# A nanobody against the loop and strand surface of a thioredoxin reductase

The binder covers a patch where a helix of the target runs into a short loop, with a strand lying alongside. The patch offers exposed backbone, hydrophobic and aromatic side chains, and a few polar or charged groups. The target is a thioredoxin reductase (NADPH) from Bacillaceae, possibly a single domain of it, and the binder is a 123-residue nanobody.

Target sequence: MIENIVTVYISDNCAYCDKLIKTLNNWGIVFEQRNVSLNRDYMKELQEVGIYGTPVTYIRSTGQYILGLQINVMKKALAIE

Starting nanobody: QVQLVETGGGLVQAGGSLRLSCVASGGVSSIFAMGWFRQAPGKERDFVAGIYIANGNAYYQDSVKGRFTISRDNAKNTVYLQMNSLKPEDTAVYYCKAHLLDSGGLIGGRPVWGRGTLVTVSS

Predicted structure:
Amino acid sequence: MIENIVTVYISDNCAYCDKLIKTLNNWGIVFEQRNVSLNRDYMKELQEVGIYGTPVTYIRSTGQYILGLQINVMKKALAIE
Amino acid sequence: QVQLVETGGGLVQAGGSLRLSCVASGGVSSIFAMGWFRQAPGKERDFVAGIYIANGNAYYQDSVKGRFTISRDNAKNTVYLQMNSLKPEDTAVYYCKAHLLDSGGLIGGRPVWGRGTLVTVSS
């Protein structure tokens, strides 16, 4: 079984990105980071799904994205109490 | 069931202006974002501009910042692209795209594309 792989899209100078990372770490979620300020291809990935900013949480197992720091949506999608 | 129709393309001289319109119909309440992409001959389709429907915040590719403006009229389910200071390198087929939320507020469903409208900028 492929584990749930979570990807977080972040940008430089982004306080909400820092907050999202801390939140995921506190929940014990293993994740990959993609910095759109360092690689334009990451922003192109988001633009293809109608997302024009960061932070973004991407859940590879479902192919779903969560825009911004939406705690309740993230908890539900990641099965966190 | 969402359908998109673009209008406003045409032939214009460099330095000129055009305004594109994209009218959405069908199940428009699920649209959270709309945008414009363009495809020049022999090239991949590239992002131009996007707008969030709820708050109107707009985003642009660097090459069009300051020249293009995306806007919305939610009462008409229409998104516009005002293109000023047009250059020959802006010549492309321009496509409107709509992105939908699912019932849980997650993003990842299949987007909807318009048929495209041709913009030709002559030198």
């Amino acid at each position: 079984m492929i584990e749930n792989i979570v990807t977080v899209y972040i940008s430089d100078n982004c306080a909400y990105c820092d907050k999202l990372i801390k939140t995921l770490n506190n929940w014990g979620i293993v994740f990959e980071q993609r910095n759109v300020s360092l690689n334009r291809d990451y922003m192109k990935e988001l633009q293809e799904v109608g997302i024009y900013g960061t932070p973004v949480t991407y859940i590879r197992s479902t192919g779903q994205y969560i825009l911004g720091l939406q705690i309740n949506v993230m908890k539900k999608a990641l099965a966190i109490e | 069931q969402v359908q998109l129709v673009e209008t406003g393309g045409g032939l214009v001289q460099a330095g000129g202006s055009l305004r594109l319109s994209c009218v959405a119909s069908g199940g428009v309440s699920s649209i959270f974002a709309m945008g414009w992409f363009r495809q020049a001959p022999g090239k991949e389709r590239d992002f131009v501009a996007g707008i969030y429907i709820a708050n109107g915040n707009a985003y642009y590719q660097d090459s069009v910042k300051g020249r293009f403006t995306i806007s919305r009229d939610n009462a008409k389910n229409t998104v516009y692209l005002q293109m000023n200071s047009l250059k020959p390198e802006d010549t492309a087929v321009y496509y409107c795209k709509a992105h939908l939320l699912d019932s849980g507020g997650l993003i990842g469903g299949r987007p909807v594309w318009g048929r495209g409208t041709l913009v030709t900028v002559s030198s």

Numbering is sequential along each chain, with no antibody scheme applied. All structures and outcomes here are computed, and none comes from an experiment.

On the target, Q47, E48 and V49 end the helix, G50 to G53 form the loop, and Q64 to L67 lie along the strand. Both chains have a Y52. Each variant is made from the template, the best design so far, and compared with it.

## CDR3 and CDR2 at the strand and loop

The first variant, I to W at position 107 in CDR3, is predicted to be harmful. Binder I107 packs against target V49, I51 and Y65 and makes a backbone hydrogen bond with Y65. With tryptophan, no reliable binding mode emerges, perhaps because the indole is too bulky for that hydrophobic niche.

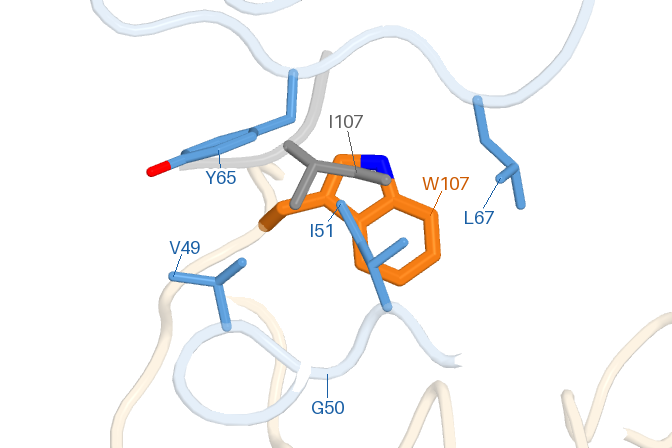
I to W at position 107 beside target V49, I51, Y65 and L67, with the old side chain gray, the new one orange and target residues blue. Throughout, dashed lines are the polar contacts of just the one model drawn; a bond that most other predictions lack is treated as absent in the text.

Changing Y to R at position 52 together with Y to T at position 59, both in CDR2, ranks far worse. Both tyrosines lie against target Y52, and binder Y52 also hydrogen bonds to its backbone and touches target L67. The variant's placement is uncertain. Lost aromatic packing is a plausible cause, though neither mutation can be singled out.

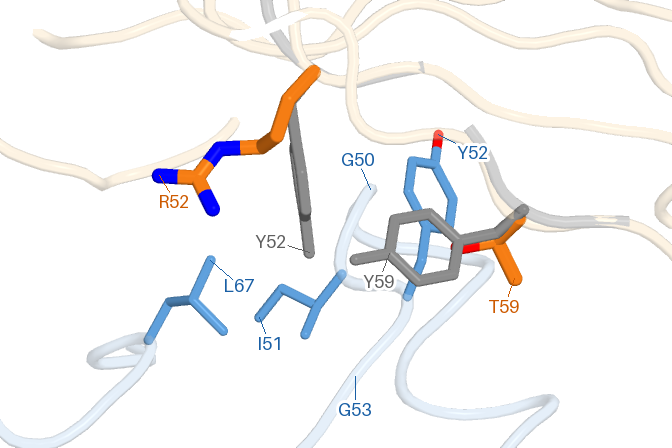
Y to R at position 52 and Y to T at position 59, laid onto the template's pose near target Y52, G53 and L67.

H to N at position 99 in CDR3 is predicted to be helpful and becomes the template. Asparagine still packs on target V49 and G50 but hydrogen bonds to the backbone of E48, where histidine bonded to V49 and G50. Binder E44 gains a salt bridge with target K44, and binder K97 trades its salt bridge with target E48 for a hydrogen bond to the Q47 backbone. Some packing on target Y52 and L67 is lost. The smaller amide may let the binder settle toward the helix.

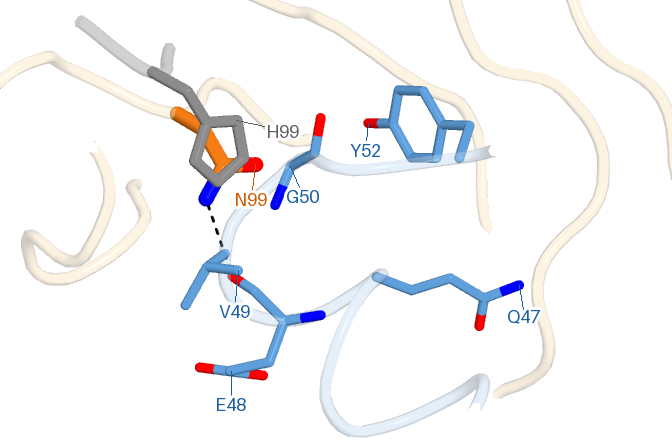
H to N at position 99, with target E48, V49 and G50.

## CDR1 against the loop

F to Y at position 32 is predicted to be harmless but brings no gain, so the template stays. The ring still rests on target G50, and the new hydrogen bond to the target V49 backbone appears to add little.

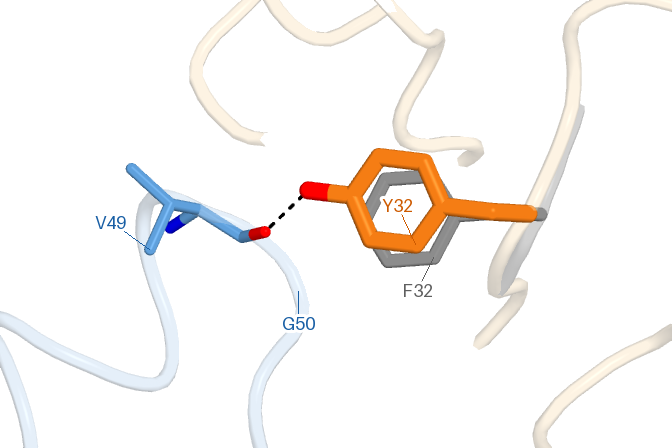
F to Y at position 32, with target V49 and G50.

Combining F to Y at position 32 with S to A at position 103 in CDR3 also ranks about level and is not kept. Binder Y32 makes the same contacts, and neither residue at 103 touches the target consistently.

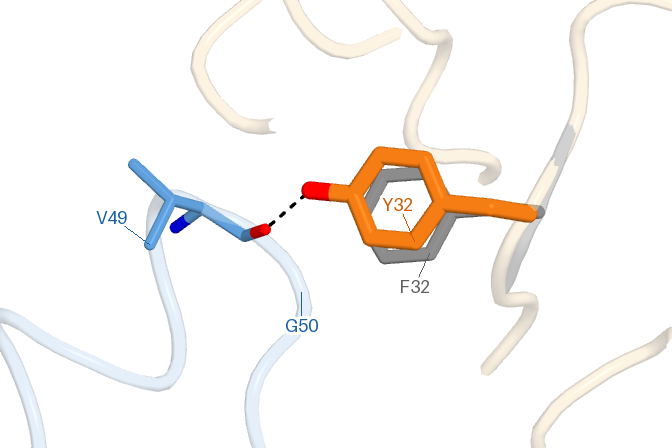
F to Y at position 32 in the paired variant, with target V49 and G50.

F to N at position 32 ranks far worse, and the complex can no longer be modelled with confidence. Glycine has no side chain, so target G50 presumably offers a flat surface that suits either aromatic ring better than a small amide.

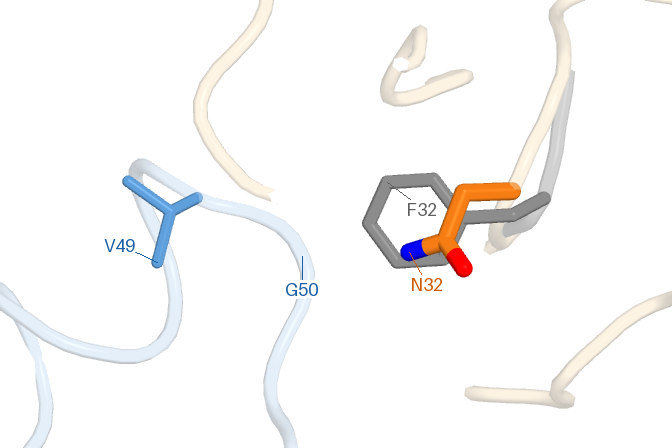
F to N at position 32, beside target V49 and G50.

Pairing F to Y at position 32 with M to V at position 34 ranks better, and both mutations enter the template. Binder Y32 again bonds to the target V49 backbone. Residue 34 only grazes target Y52 before and after, but the backbone of binder G35 now hydrogen bonds to that tyrosine. Since the mutation at 32 is neutral alone, valine probably makes the difference, perhaps by adjusting the neighbouring backbone.

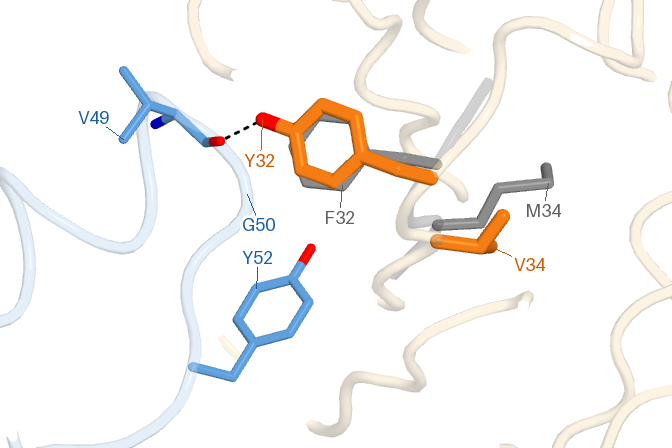
F to Y at position 32 and M to V at position 34, with target V49, G50 and Y52.

The reversal, Y to F at position 32, leaves the ranking essentially unchanged, and the template keeps tyrosine. Packing on target G50 survives, while the bond to V49 and the packing between the two Y52 residues disappear. This supports valine as the source of the preceding gain.

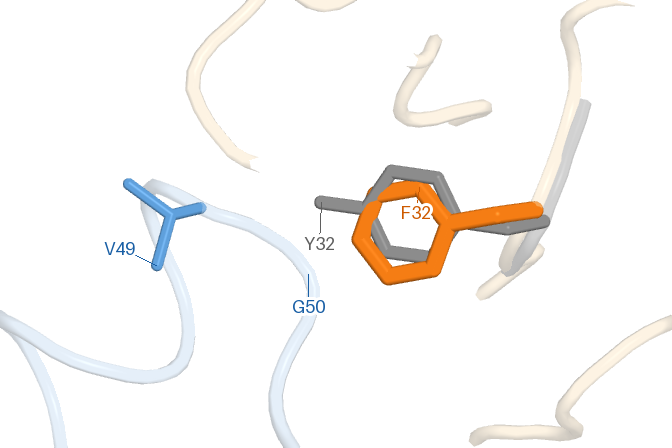
Y to F at position 32, with target V49 and G50.

A to S at position 33 with G to S at position 35 is predicted to be harmful. Binder A33 packs on target G50, whereas S33 bonds to the G50 backbone and packs on target Y52. Both serines hydrogen bond to that tyrosine, as the G35 backbone did before. Binder K97 recovers its salt bridge and CDR3 reaches target Q64, but binder K97 and N99 lose their bonds to the target Q47 and E48 backbones. The new hydroxyls may shift the binder at a cost their bonds do not repay.

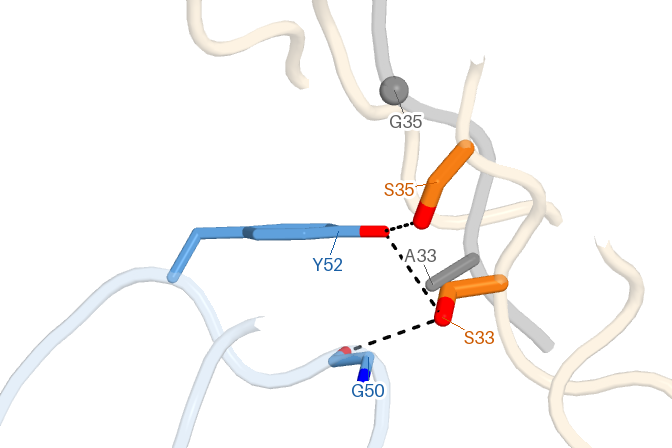
A to S at position 33 and G to S at position 35, with target G50 and Y52.

## Side chains around target V49 and Y52

A variant with A to F at position 33 and I to V at position 107 ranks far worse and yields no dependable complex. In the template, A33 sits against target G50 and I107 against target V49, I51, Y65 and L67. Phenylalanine could crowd the loop, valine could underfill the niche, or both.

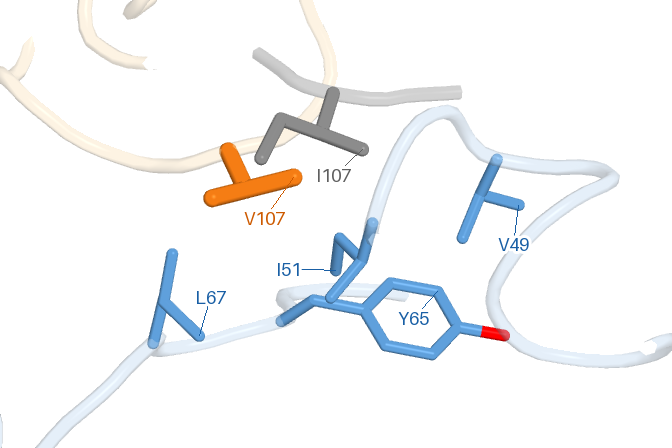
I to V at position 107, with target V49, I51, Y65 and L67.

Y to L at position 59 plus I to L at position 107 is predicted to be very harmful, again without a settled pose. The first removes a ring from target Y52 and G53, and the second changes the branching of the side chain in the niche. Shape may matter beyond hydrophobicity, but the two effects cannot be separated.

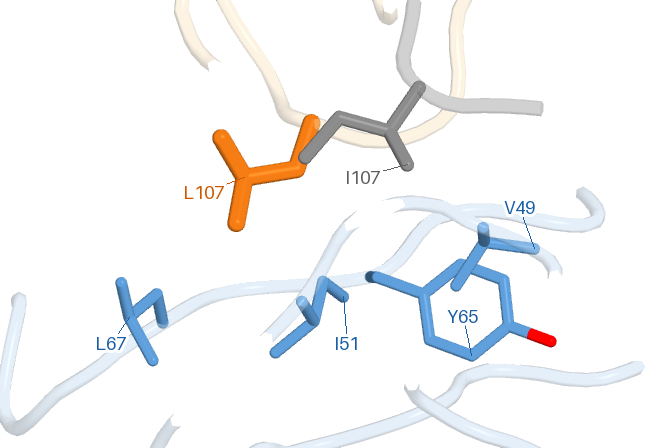
I to L at position 107, with target V49, I51, Y65 and L67.

V to M at position 34 with N to Q at position 99 ranks far worse, and the binder's position becomes uncertain. Binder V34 makes only marginal contact with target Y52, while N99 bonds to the target E48 backbone and packs on V49 and G50. Earlier templates tolerate methionine, so the longer amide is the stronger suspect, though it is not isolated here.

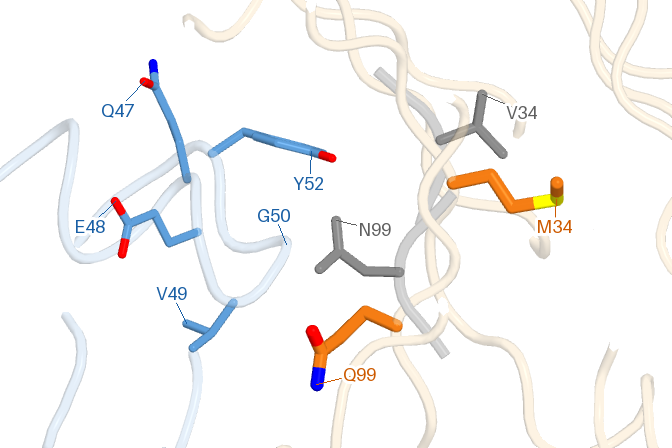
N to Q at position 99 and V to M at position 34, with target E48, V49, G50 and Y52.

Introducing Y to W at position 52 and Y to T at position 59 also ranks far worse, with no trustworthy docking. The template's tyrosines cover target Y52, G53 and L67. Keeping an aromatic at 52 is evidently not enough when 59 shrinks, although tryptophan may itself fit poorly.

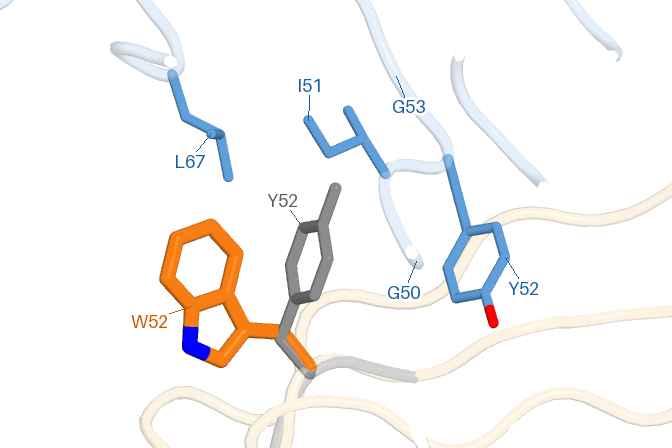
Y to W at position 52, laid onto the template's pose near target Y52, G53 and L67.

## CDR3 between the helix and strand

G to S at position 104 with P to G at position 111 is predicted to be helpful, and both are carried forward. Neither position holds a steady target contact in this comparison. However, binder D102 gains a hydrogen bond to target Q64, binder L106 packs on Q64, and binder A33 packs on target Y52, while binder K97 loses its bond to the Q47 backbone. Glycine and proline strongly affect backbone freedom, so the pair may reshape CDR3.

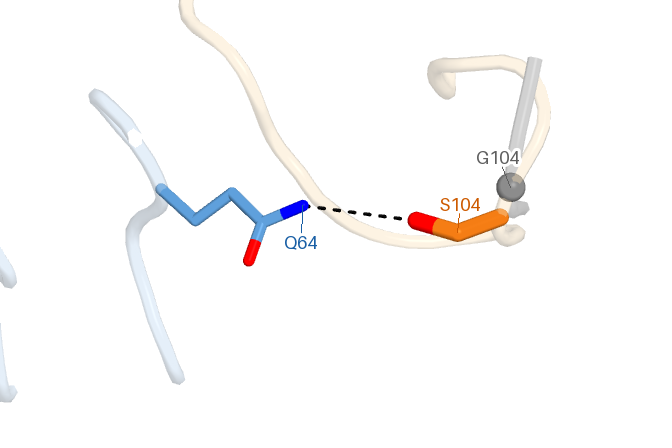
G to S at position 104 near target Q64, with the old binder laid onto the new pose.

On this template, N to H at position 99 ranks better and is kept. Histidine retains the packing on target V49 and G50 and the bond to the G50 backbone, but drops the bond to E48. Binder E44 and D46 also lose salt bridges with target K44. These contacts do not explain the gain. Because the opposite mutation helps in the starting design, the preference at 99 seems to depend on the surrounding loops.

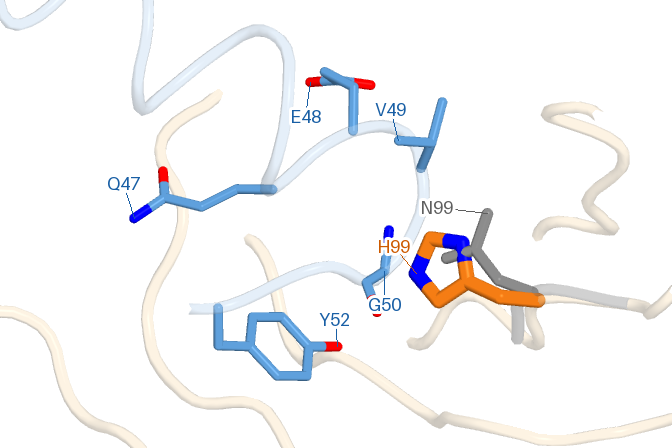
N to H at position 99, with target E48, V49 and G50.

H to Q at position 99 is predicted to be strongly harmful. Glutamine packs on target V49 and G50 but misses the G50 backbone bond. Binder Y32 loses its bond to target V49, and binder S104 loses a bond to target Q64 that it makes in this template. New contacts from binder F37 to target Q47 and binder E44 to target K44 do not compensate. The longer, more flexible side chain may place its polar end poorly.

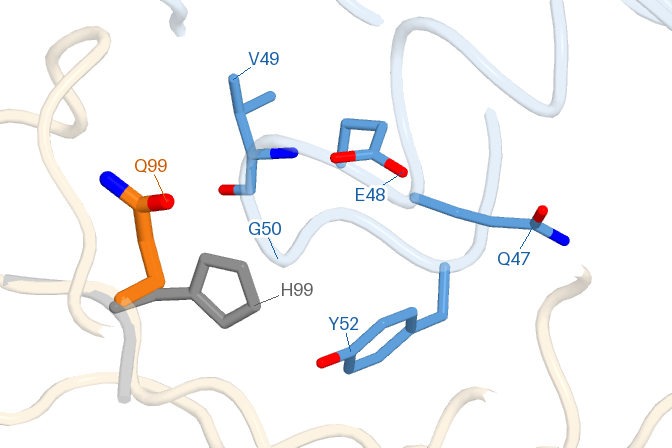
H to Q at position 99, with target E48, V49 and G50.

Y to W at position 52 together with H to F at position 99 ranks far worse. Tryptophan packs on target Y52 and adds L67, but its hydrogen bond goes to the G50 backbone instead of the Y52 backbone. Phenylalanine extends its packing to target E48, yet cannot bond to G50 as histidine does. Binder A33 loses contact with target Y52, and binder S104 with target Q64. Extra bulk seems a poor exchange for well-placed polar groups, though either mutation could be responsible.

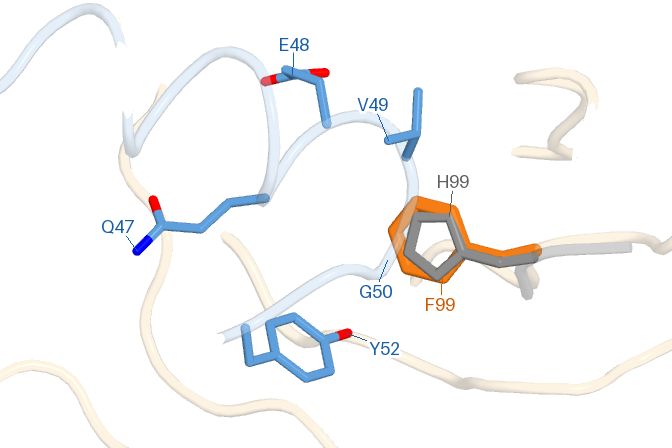
H to F at position 99, with target E48, V49, G50 and Y52.

## The assembled interface

The best design overall carries F to Y at position 32, M to V at position 34, G to S at position 104 and P to G at position 111. It ranks far better than the start, and its interface is predicted with confidence.

Final nanobody: QVQLVETGGGLVQAGGSLRLSCVASGGVSSIYAVGWFRQAPGKERDFVAGIYIANGNAYYQDSVKGRFTISRDNAKNTVYLQMNSLKPEDTAVYYCKAHLLDSSGLIGGRGVWGRGTLVTVSS

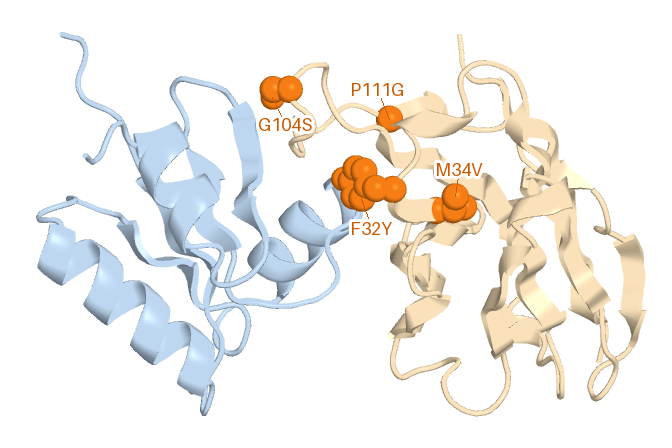
The whole final complex, with the target pale blue, the binder pale orange and side chains that differ from the start as orange spheres.

## What this target wants from a binder

The predictions favor close cover of the target loop: an aromatic F or Y at binder position 32 over G50, a small alanine at 33, and tyrosines at 52 and 59 against target Y52. Position 99 favors a compact side chain that can hydrogen bond to the target backbone, histidine in the final setting and asparagine in the starting one.

Along the strand, the models favor isoleucine at 107 against target I51 and Y65, with binder D102, S104 and L106 meeting target Q64. At the helix, binder K97 pairs with target E48, while framework F37 and F47 pack on target E48 and Q47. Valine at 34 and the combination of S104 and G111 appear to help mainly by positioning their neighbours.

The predictions argue against asparagine at 32, glutamine at 99 and tryptophan at 107. On evidence from paired mutations only, they also disfavor other replacements at 107, replacing the CDR2 tyrosines and enlarging positions 33 and 35. Added hydrogen bonds or salt bridges do not by themselves ensure a better predicted binder.